Nanobody variants against a DUF371 protein from Nitrososphaerota

The target was a DUF371 domain-containing protein from the archaeal group Nitrososphaerota, and the binder was a nanobody (VHH) of 116 residues.

Target sequence: MVQDEVIFYGHPNVQSLHGKTVEITKDEHLTLRGDCIIGVRASKACADLDETLKRRLASNDSVVSIEIMVGSETFVINGRGDERISLQNPHDIVIRKTNFVCPRTLSVRCDKASSDVPRKIVKMLQDKDAKGIFRITIE

Starting nanobody: EVQLVESGGGLVQPGRSLTLSCAASGFTFSNFSMGWYRQAPGKQRELVAAIYRSFIIYADSVKGRFTISRDNAKNSIYLQMNSLRPEDTALYYCAADDRATLDPYWGQGTQVTVSS

The predicted pose of the binder on its target:
Amino acid sequence: MVQDEVIFYGHPNVQSLHGKTVEITKDEHLTLRGDCIIGVRASKACADLDETLKRRLASNDSVVSIEIMVGSETFVINGRGDERISLQNPHDIVIRKTNFVCPRTLSVRCDKASSDVPRKIVKMLQDKDAKGIFRITIE
Amino acid sequence: EVQLVESGGGLVQPGRSLTLSCAASGFTFSNFSMGWYRQAPGKQRELVAAIYRSFIIYADSVKGRFTISRDNAKNSIYLQMNSLRPEDTALYYCAADDRATLDPYWGQGTQVTVSS
Repeated sequence: MVQDEVIFYGHPNVQSLHGKTVEITKDEHLTLRGDCIIGVRASKACADLDETLKRRLASNDSVVSIEIMVGSETFVINGRGDERISLQNPHDIVIRKTNFVCPRTLSVRCDKASSDVPRKIVKMLQDKDAKGIFRITIE
Repeated sequence: EVQLVESGGGLVQPGRSLTLSCAASGFTFSNFSMGWYRQAPGKQRELVAAIYRSFIIYADSVKGRFTISRDNAKNSIYLQMNSLRPEDTALYYCAADDRATLDPYWGQGTQVTVSS
């Protein structure tokens, strides 16, 4: 089991309405056009993740579990690695229901996207002081 | 409507150079992560180079030979390809990725063939 965690914060403009992606970002600003973004001021981006985790994600056979934890609420997304995953982006982390891989892509063929995040969690994340944990696990 | 138009592909001999261009319209260019991807027959589409703000990323196979650049005034990105090799033969795509799209926007591609 290899695991890493990213701390992120809410923002009044969090919408979590994108049908194919979830994003967290180190950026401090979020406009309403960022409808896949669930958190800002992230403690880590792709480039900052654990090196063993990065190597495991760069495999077509890896099964990835992503937990989004806010207060007492937890939402789980399951996805896959891909041999093309590089995790070189220094600003963002994106997971995707599709198989598109770019330097921001952490996981592909995920079973959920930002539109699937429970609205209770989304409302909690509309508070700029709300703290979330984005936990990445590969068994 | 977002549009990406690639140009500059062709048939060249090994060791020669090409410059690819991608003209973009229909969006605020500076807000997008832009990149070049390529696909050889029977293979998956792979990243060649990407540019986001001041950050540039290259695939290991092209480092030192290829250079991506951006001209925000012309809404264009470029790929200077030097010291071309037969393994660089592929259909080259321009892509734009923002936070508002369901999938990245793709051009139709421009063919680069490196052969004796």

The site on the target consisted mostly of loops, with E23, D92 and R96 contributed by strands. It mixed charged side chains, among them K20, D27, R33, R84 and R104, with nonpolar ones such as I37, P90, F100 and P103. The nanobody met it with CDR2, CDR3 and part of its framework. Residues are numbered sequentially along each chain, without an antibody numbering scheme.

All structures and binding effects here were computed, not measured, and may be mistaken. Each step put one mutation into the parent, meaning the best design up to that point, and was compared with that parent.

1. P104A, in CDR3, lowered the predicted affinity. In the parent, this proline rested against target F100, an aromatic ring also contacted by binder Y37 and W106. The alanine variant could not be placed on the target with confidence, so its contacts were unknown. Alanine offers less nonpolar surface and leaves the backbone freer, and either change could have mattered. The starting design remained the parent.

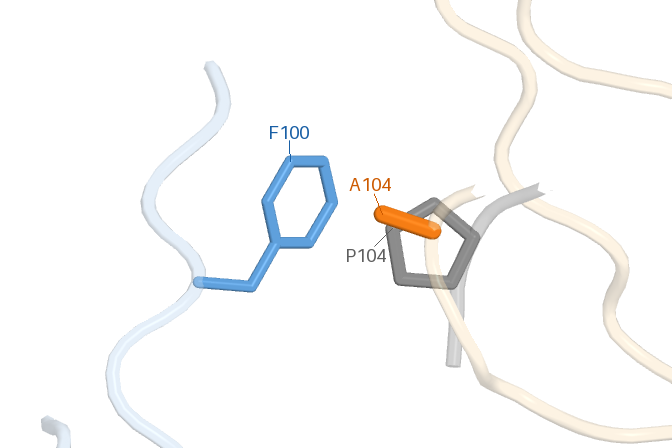
Binder mutation P104A beside target F100, with the old side chain in gray, the new one in orange and the target in blue. These views use one predicted model apiece and draw its polar contacts as dashes; a bond that most other predictions lack is treated as absent in the text.

2. With R99G in CDR3, computed binding went down. The arginine had formed salt bridges with target E23, D27 and D92 and lain against I37, although it also sat near the like charge of target R104. No reliable complex emerged for the variant. Glycine removes the whole side chain and adds flexibility, so it probably left this acidic patch unoccupied and may have loosened the loop. The mutation was dropped.

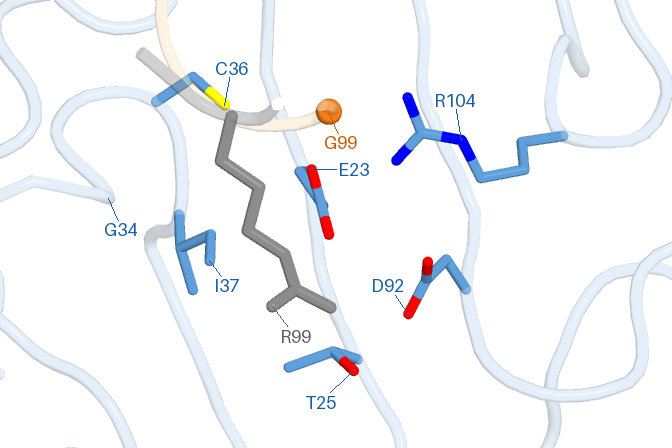
Binder mutation R99G with target E23, T25, G34, C36, I37, D92 and R104.

3. R99A scored below the parent and was discarded. Alanine cannot reproduce the arginine's salt bridges or its long reach toward target I37, and the model again left the binding arrangement uncertain. Since alanine restrains the backbone more than glycine does, flexibility alone seemed an unlikely explanation for step 2. What the two variants shared was the loss of a large side chain.

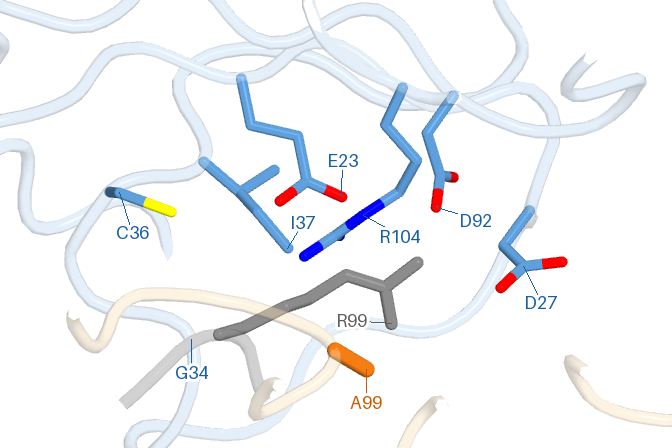
Binder mutation R99A with target E23, D27, G34, C36, I37, D92 and R104.

4. T101Y, in CDR3, made the nanobody less likely to bind, by the model. The parent's threonine was linked to target H18 by a backbone hydrogen bond, and the variant gave no dependable structure for comparison. Such a bond relies on the loop sitting in a particular place. A bulky ring in place of a small, branched side chain may have disturbed that placement. T101 stayed.

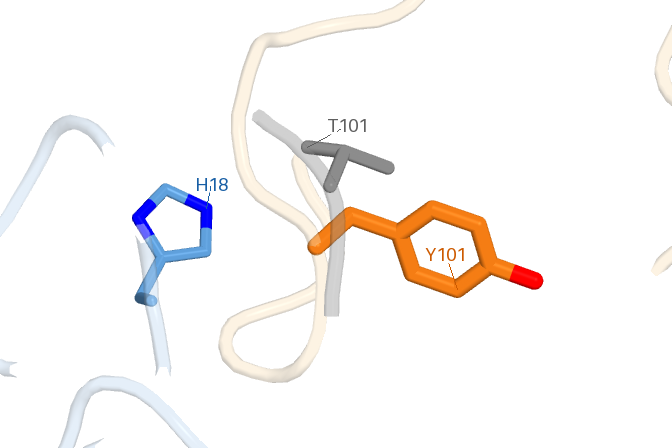
Binder mutation T101Y next to target H18.

5. R99L left the predicted affinity about where it was. The salt bridges to target E23, D27 and D92 disappeared, and leucine only grazed target E23 and R104. Elsewhere, binder R53 gained contact with target H91, while binder D97 lost its salt bridge to target R96. Taken with glycine and alanine, this suggested that bulk at position 99 mattered more than charge. Relief from repulsion by target R104 may have offset some lost attraction, but the small residues would have had that relief too. The parent kept R99.

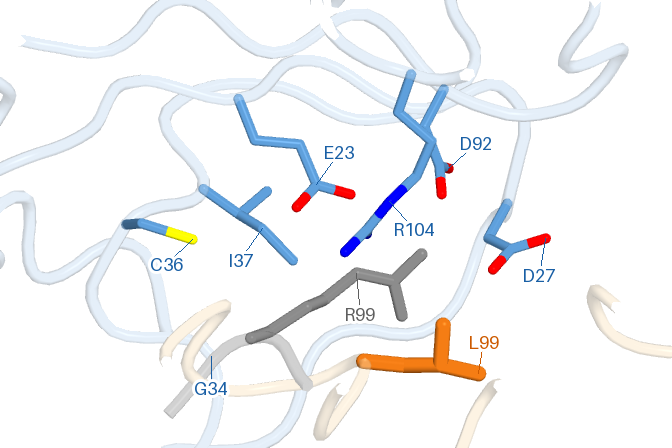
Binder mutation R99L among target E23, D27, G34, C36, I37, D92 and R104.

6. The modelled interaction got weaker with P104L. Whether leucine could take over the proline's contact with target F100 was unresolved, because the complex was predicted with too little confidence. A smaller and a larger nonpolar replacement had now both fallen short, which pointed to proline's ring shape or backbone restraint as the useful property. P104 was retained.

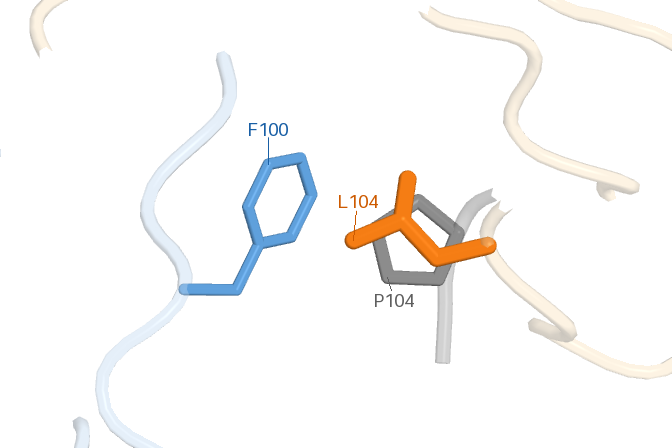
Binder mutation P104L beside target F100.

7. A50P, in CDR2, scored below the parent. The alanine had only brushed target P103, and the variant had no well-defined position on the target. So marginal a contact hardly explained the drop. Proline lacks a backbone amide hydrogen and often distorts strands, so it may have upset the nanobody's own structure at the base of CDR2. It was not carried forward.

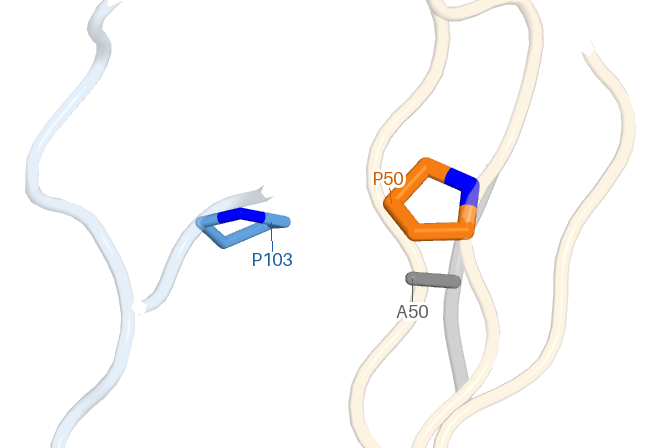
Binder mutation A50P near target P103.

8. Computed binding was essentially unchanged by L102T in CDR3. Leucine had leaned on target H18, whereas threonine sat against target T21 and made a backbone hydrogen bond with target R96. One set of contacts apparently compensated for the other, suggesting that this position could accept a smaller, more polar residue. With no clear gain, the parent kept L102.

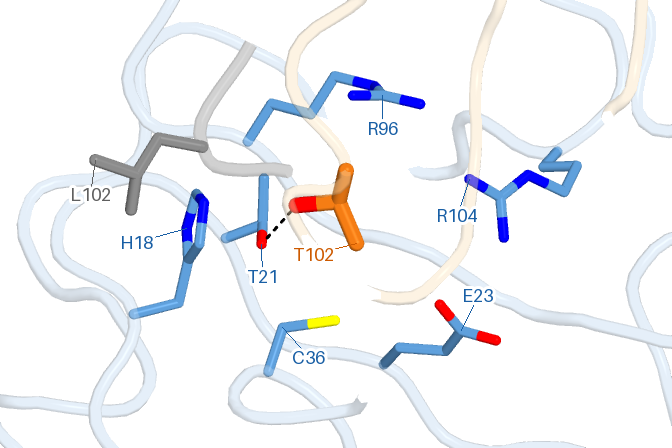
Binder mutation L102T, with the old binder laid onto the new pose, among target H18, T21, E23, C36, R96 and R104.

9. For T101Q, predicted affinity was lower. The fate of the backbone hydrogen bond to target H18 could not be read from the uncertain model. Glutamine is polar like threonine, but it is longer and, like tyrosine, unbranched at the beta carbon. Both results fitted the idea that threonine's compact shape helped position this part of CDR3. The mutation was set aside.

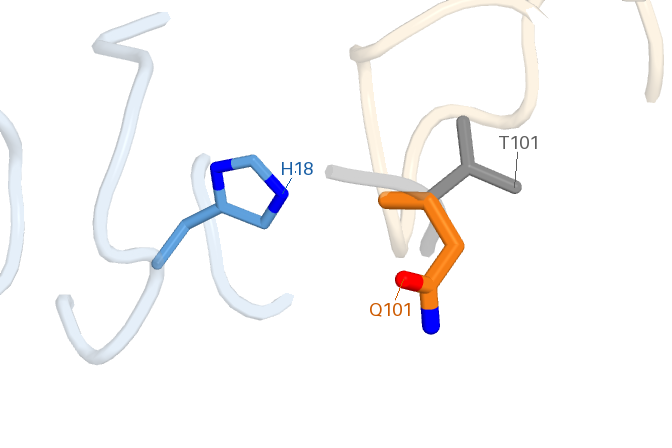
Binder mutation T101Q next to target H18.

10. R53K, in CDR2, weakened the modelled interaction. Arginine had formed a salt bridge with target D27, and the lysine variant yielded no trustworthy arrangement of the two chains. Keeping the positive charge was evidently not enough. Arginine reaches slightly farther, and its flat guanidinium group can donate paired hydrogen bonds to a carboxylate, which may have suited this spot. R53 stayed.

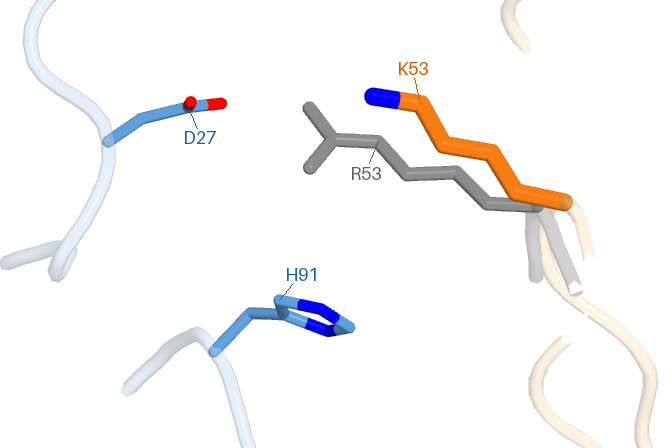
Binder mutation R53K with target D27 and H91.

11. With D97N in CDR3, the design was less likely to bind, by the model. The aspartate had paired with target R96 and R104, while the variant's contacts could not be assigned reliably. Asparagine is nearly the same size but neutral, so the likeliest cause was the loss of negative charge facing these arginines. The starting design was still the parent.

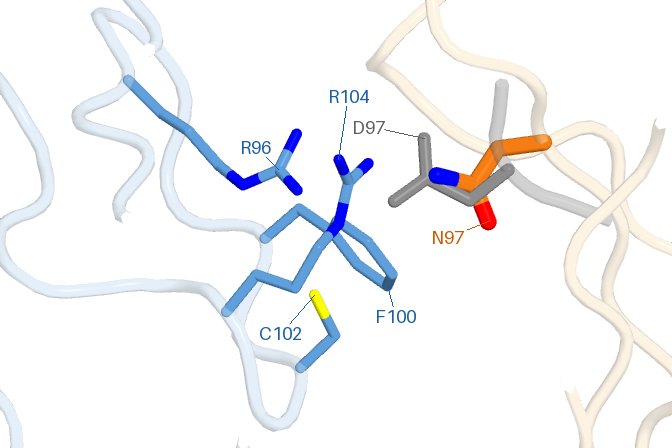
Binder mutation D97N with target R96, F100, C102 and R104.

12. S33D, in CDR1, scored far above the parent. Neither serine nor aspartate held a steady contact with the target. The changes appeared elsewhere: binder Y52 came against target P103, binder R53 came against target H91, and binder D97 lost its salt bridge to target R96. These shifts did not readily explain so large a gain. Added negative charge in the vicinity of target R104 may have helped through longer-range attraction. The S33D variant became the parent.

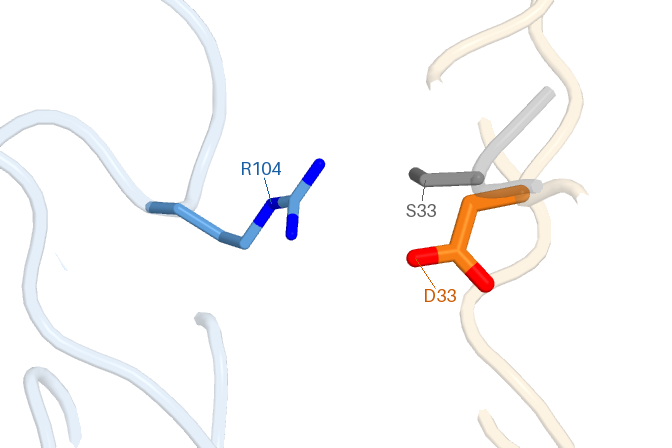
Binder mutation S33D with target R104.

13. Computed binding went up when F32N was added in CDR1. Position 32 had no persistent contact with the target before or after. However, the neighboring binder D33 now formed a salt bridge with target R104, binder D97 regained its bridge to target R96, and binder R99 settled against target E23. The effect therefore seemed indirect. Exchanging a large aromatic residue for a small polar one may have let CDR1 present its aspartate more favorably. F32N/S33D was carried forward.

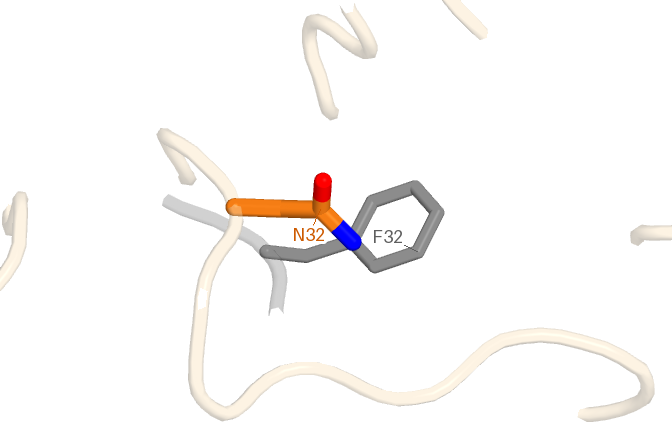
Binder mutation F32N, with no target residue close enough to be drawn.

14. A100E, in CDR3, gave a lower predicted affinity than the F32N/S33D parent. Alanine had lain against target R33. Glutamate kept that contact and added both a salt bridge to the same arginine and a hydrogen bond to target T31. Meanwhile, binder R99 lost its close packing with target E23 and C36, and binder L102 lost contact with target G19. Accommodating the longer side chain probably shifted CDR3, at a cost that the new polar bonds did not repay. A100 was retained.

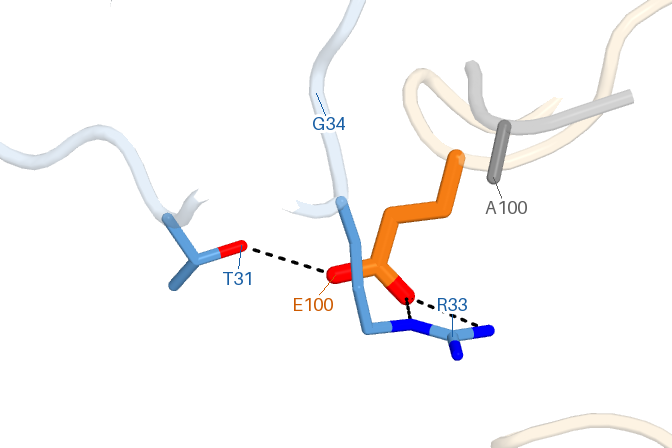
Binder mutation A100E with target T31, R33 and G34.

15. I57Y, in CDR2, made the modelled interaction much stronger. Isoleucine had contacted target Q88 and P103, and tyrosine kept both while extending to target S86. Nearby, binder Y37 gained a hydrogen bond to the backbone of target V101, binder L47 met target C102, and binder R53 hydrogen-bonded to target H91. Binder R99 gave up its salt bridge to target D27. The broad ring probably covered this loop surface more fully and helped the neighboring residues seat themselves. The mutation was kept.

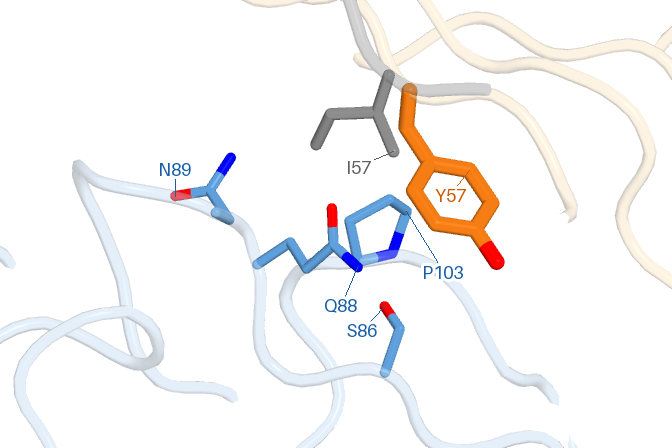
Binder mutation I57Y with target S86, Q88, N89 and P103.

The best design overall was F32N/S33D/I57Y. It scored far above the starting nanobody, and its interface was predicted with confidence.

Final nanobody: EVQLVESGGGLVQPGRSLTLSCAASGFTFSNNDMGWYRQAPGKQRELVAAIYRSFIYYADSVKGRFTISRDNAKNSIYLQMNSLRPEDTALYYCAADDRATLDPYWGQGTQVTVSS

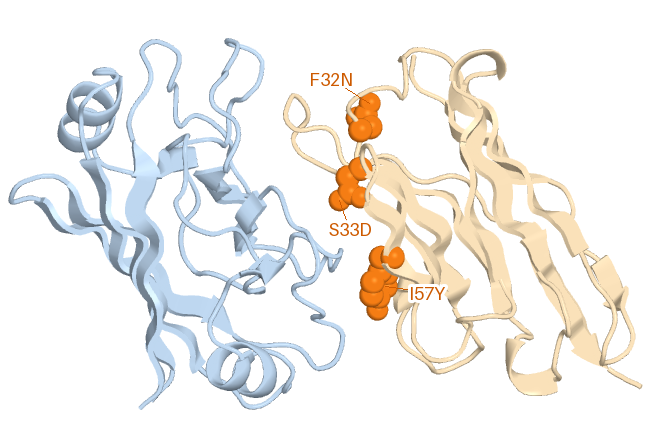
The whole final complex, with the target in pale blue, the binder in pale orange and the side chains changed by F32N/S33D/I57Y as orange spheres.

For this target, the predictions favored acidic binder residues facing the basic patch: D97 toward target R96 and R104, and D33 toward target R104, with asparagine preferred over phenylalanine next door at binder position 32. They also favored aromatic coverage of the target's S86 to H91 loop and P103, supplied by binder Y52, F55 and Y57, of which only position 57 was varied. Arginine was preferred to lysine at binder position 53, opposite target D27 and H91. Binder Y37, P104 and W106 gathered around target F100, while binder Q44 and R45, both untested, held target R84.

In CDR3, the models preferred a large side chain at 99, whether arginine or leucine, along with alanine at 100, threonine at 101 and proline at 104. Position 102 accepted leucine or threonine. By these predictions, the changes to avoid in the binder were shrinking residue 99, neutralizing D97, enlarging T101, replacing P104, putting proline at 50, and adding a salt bridge at 100 at the expense of the surrounding loop's fit.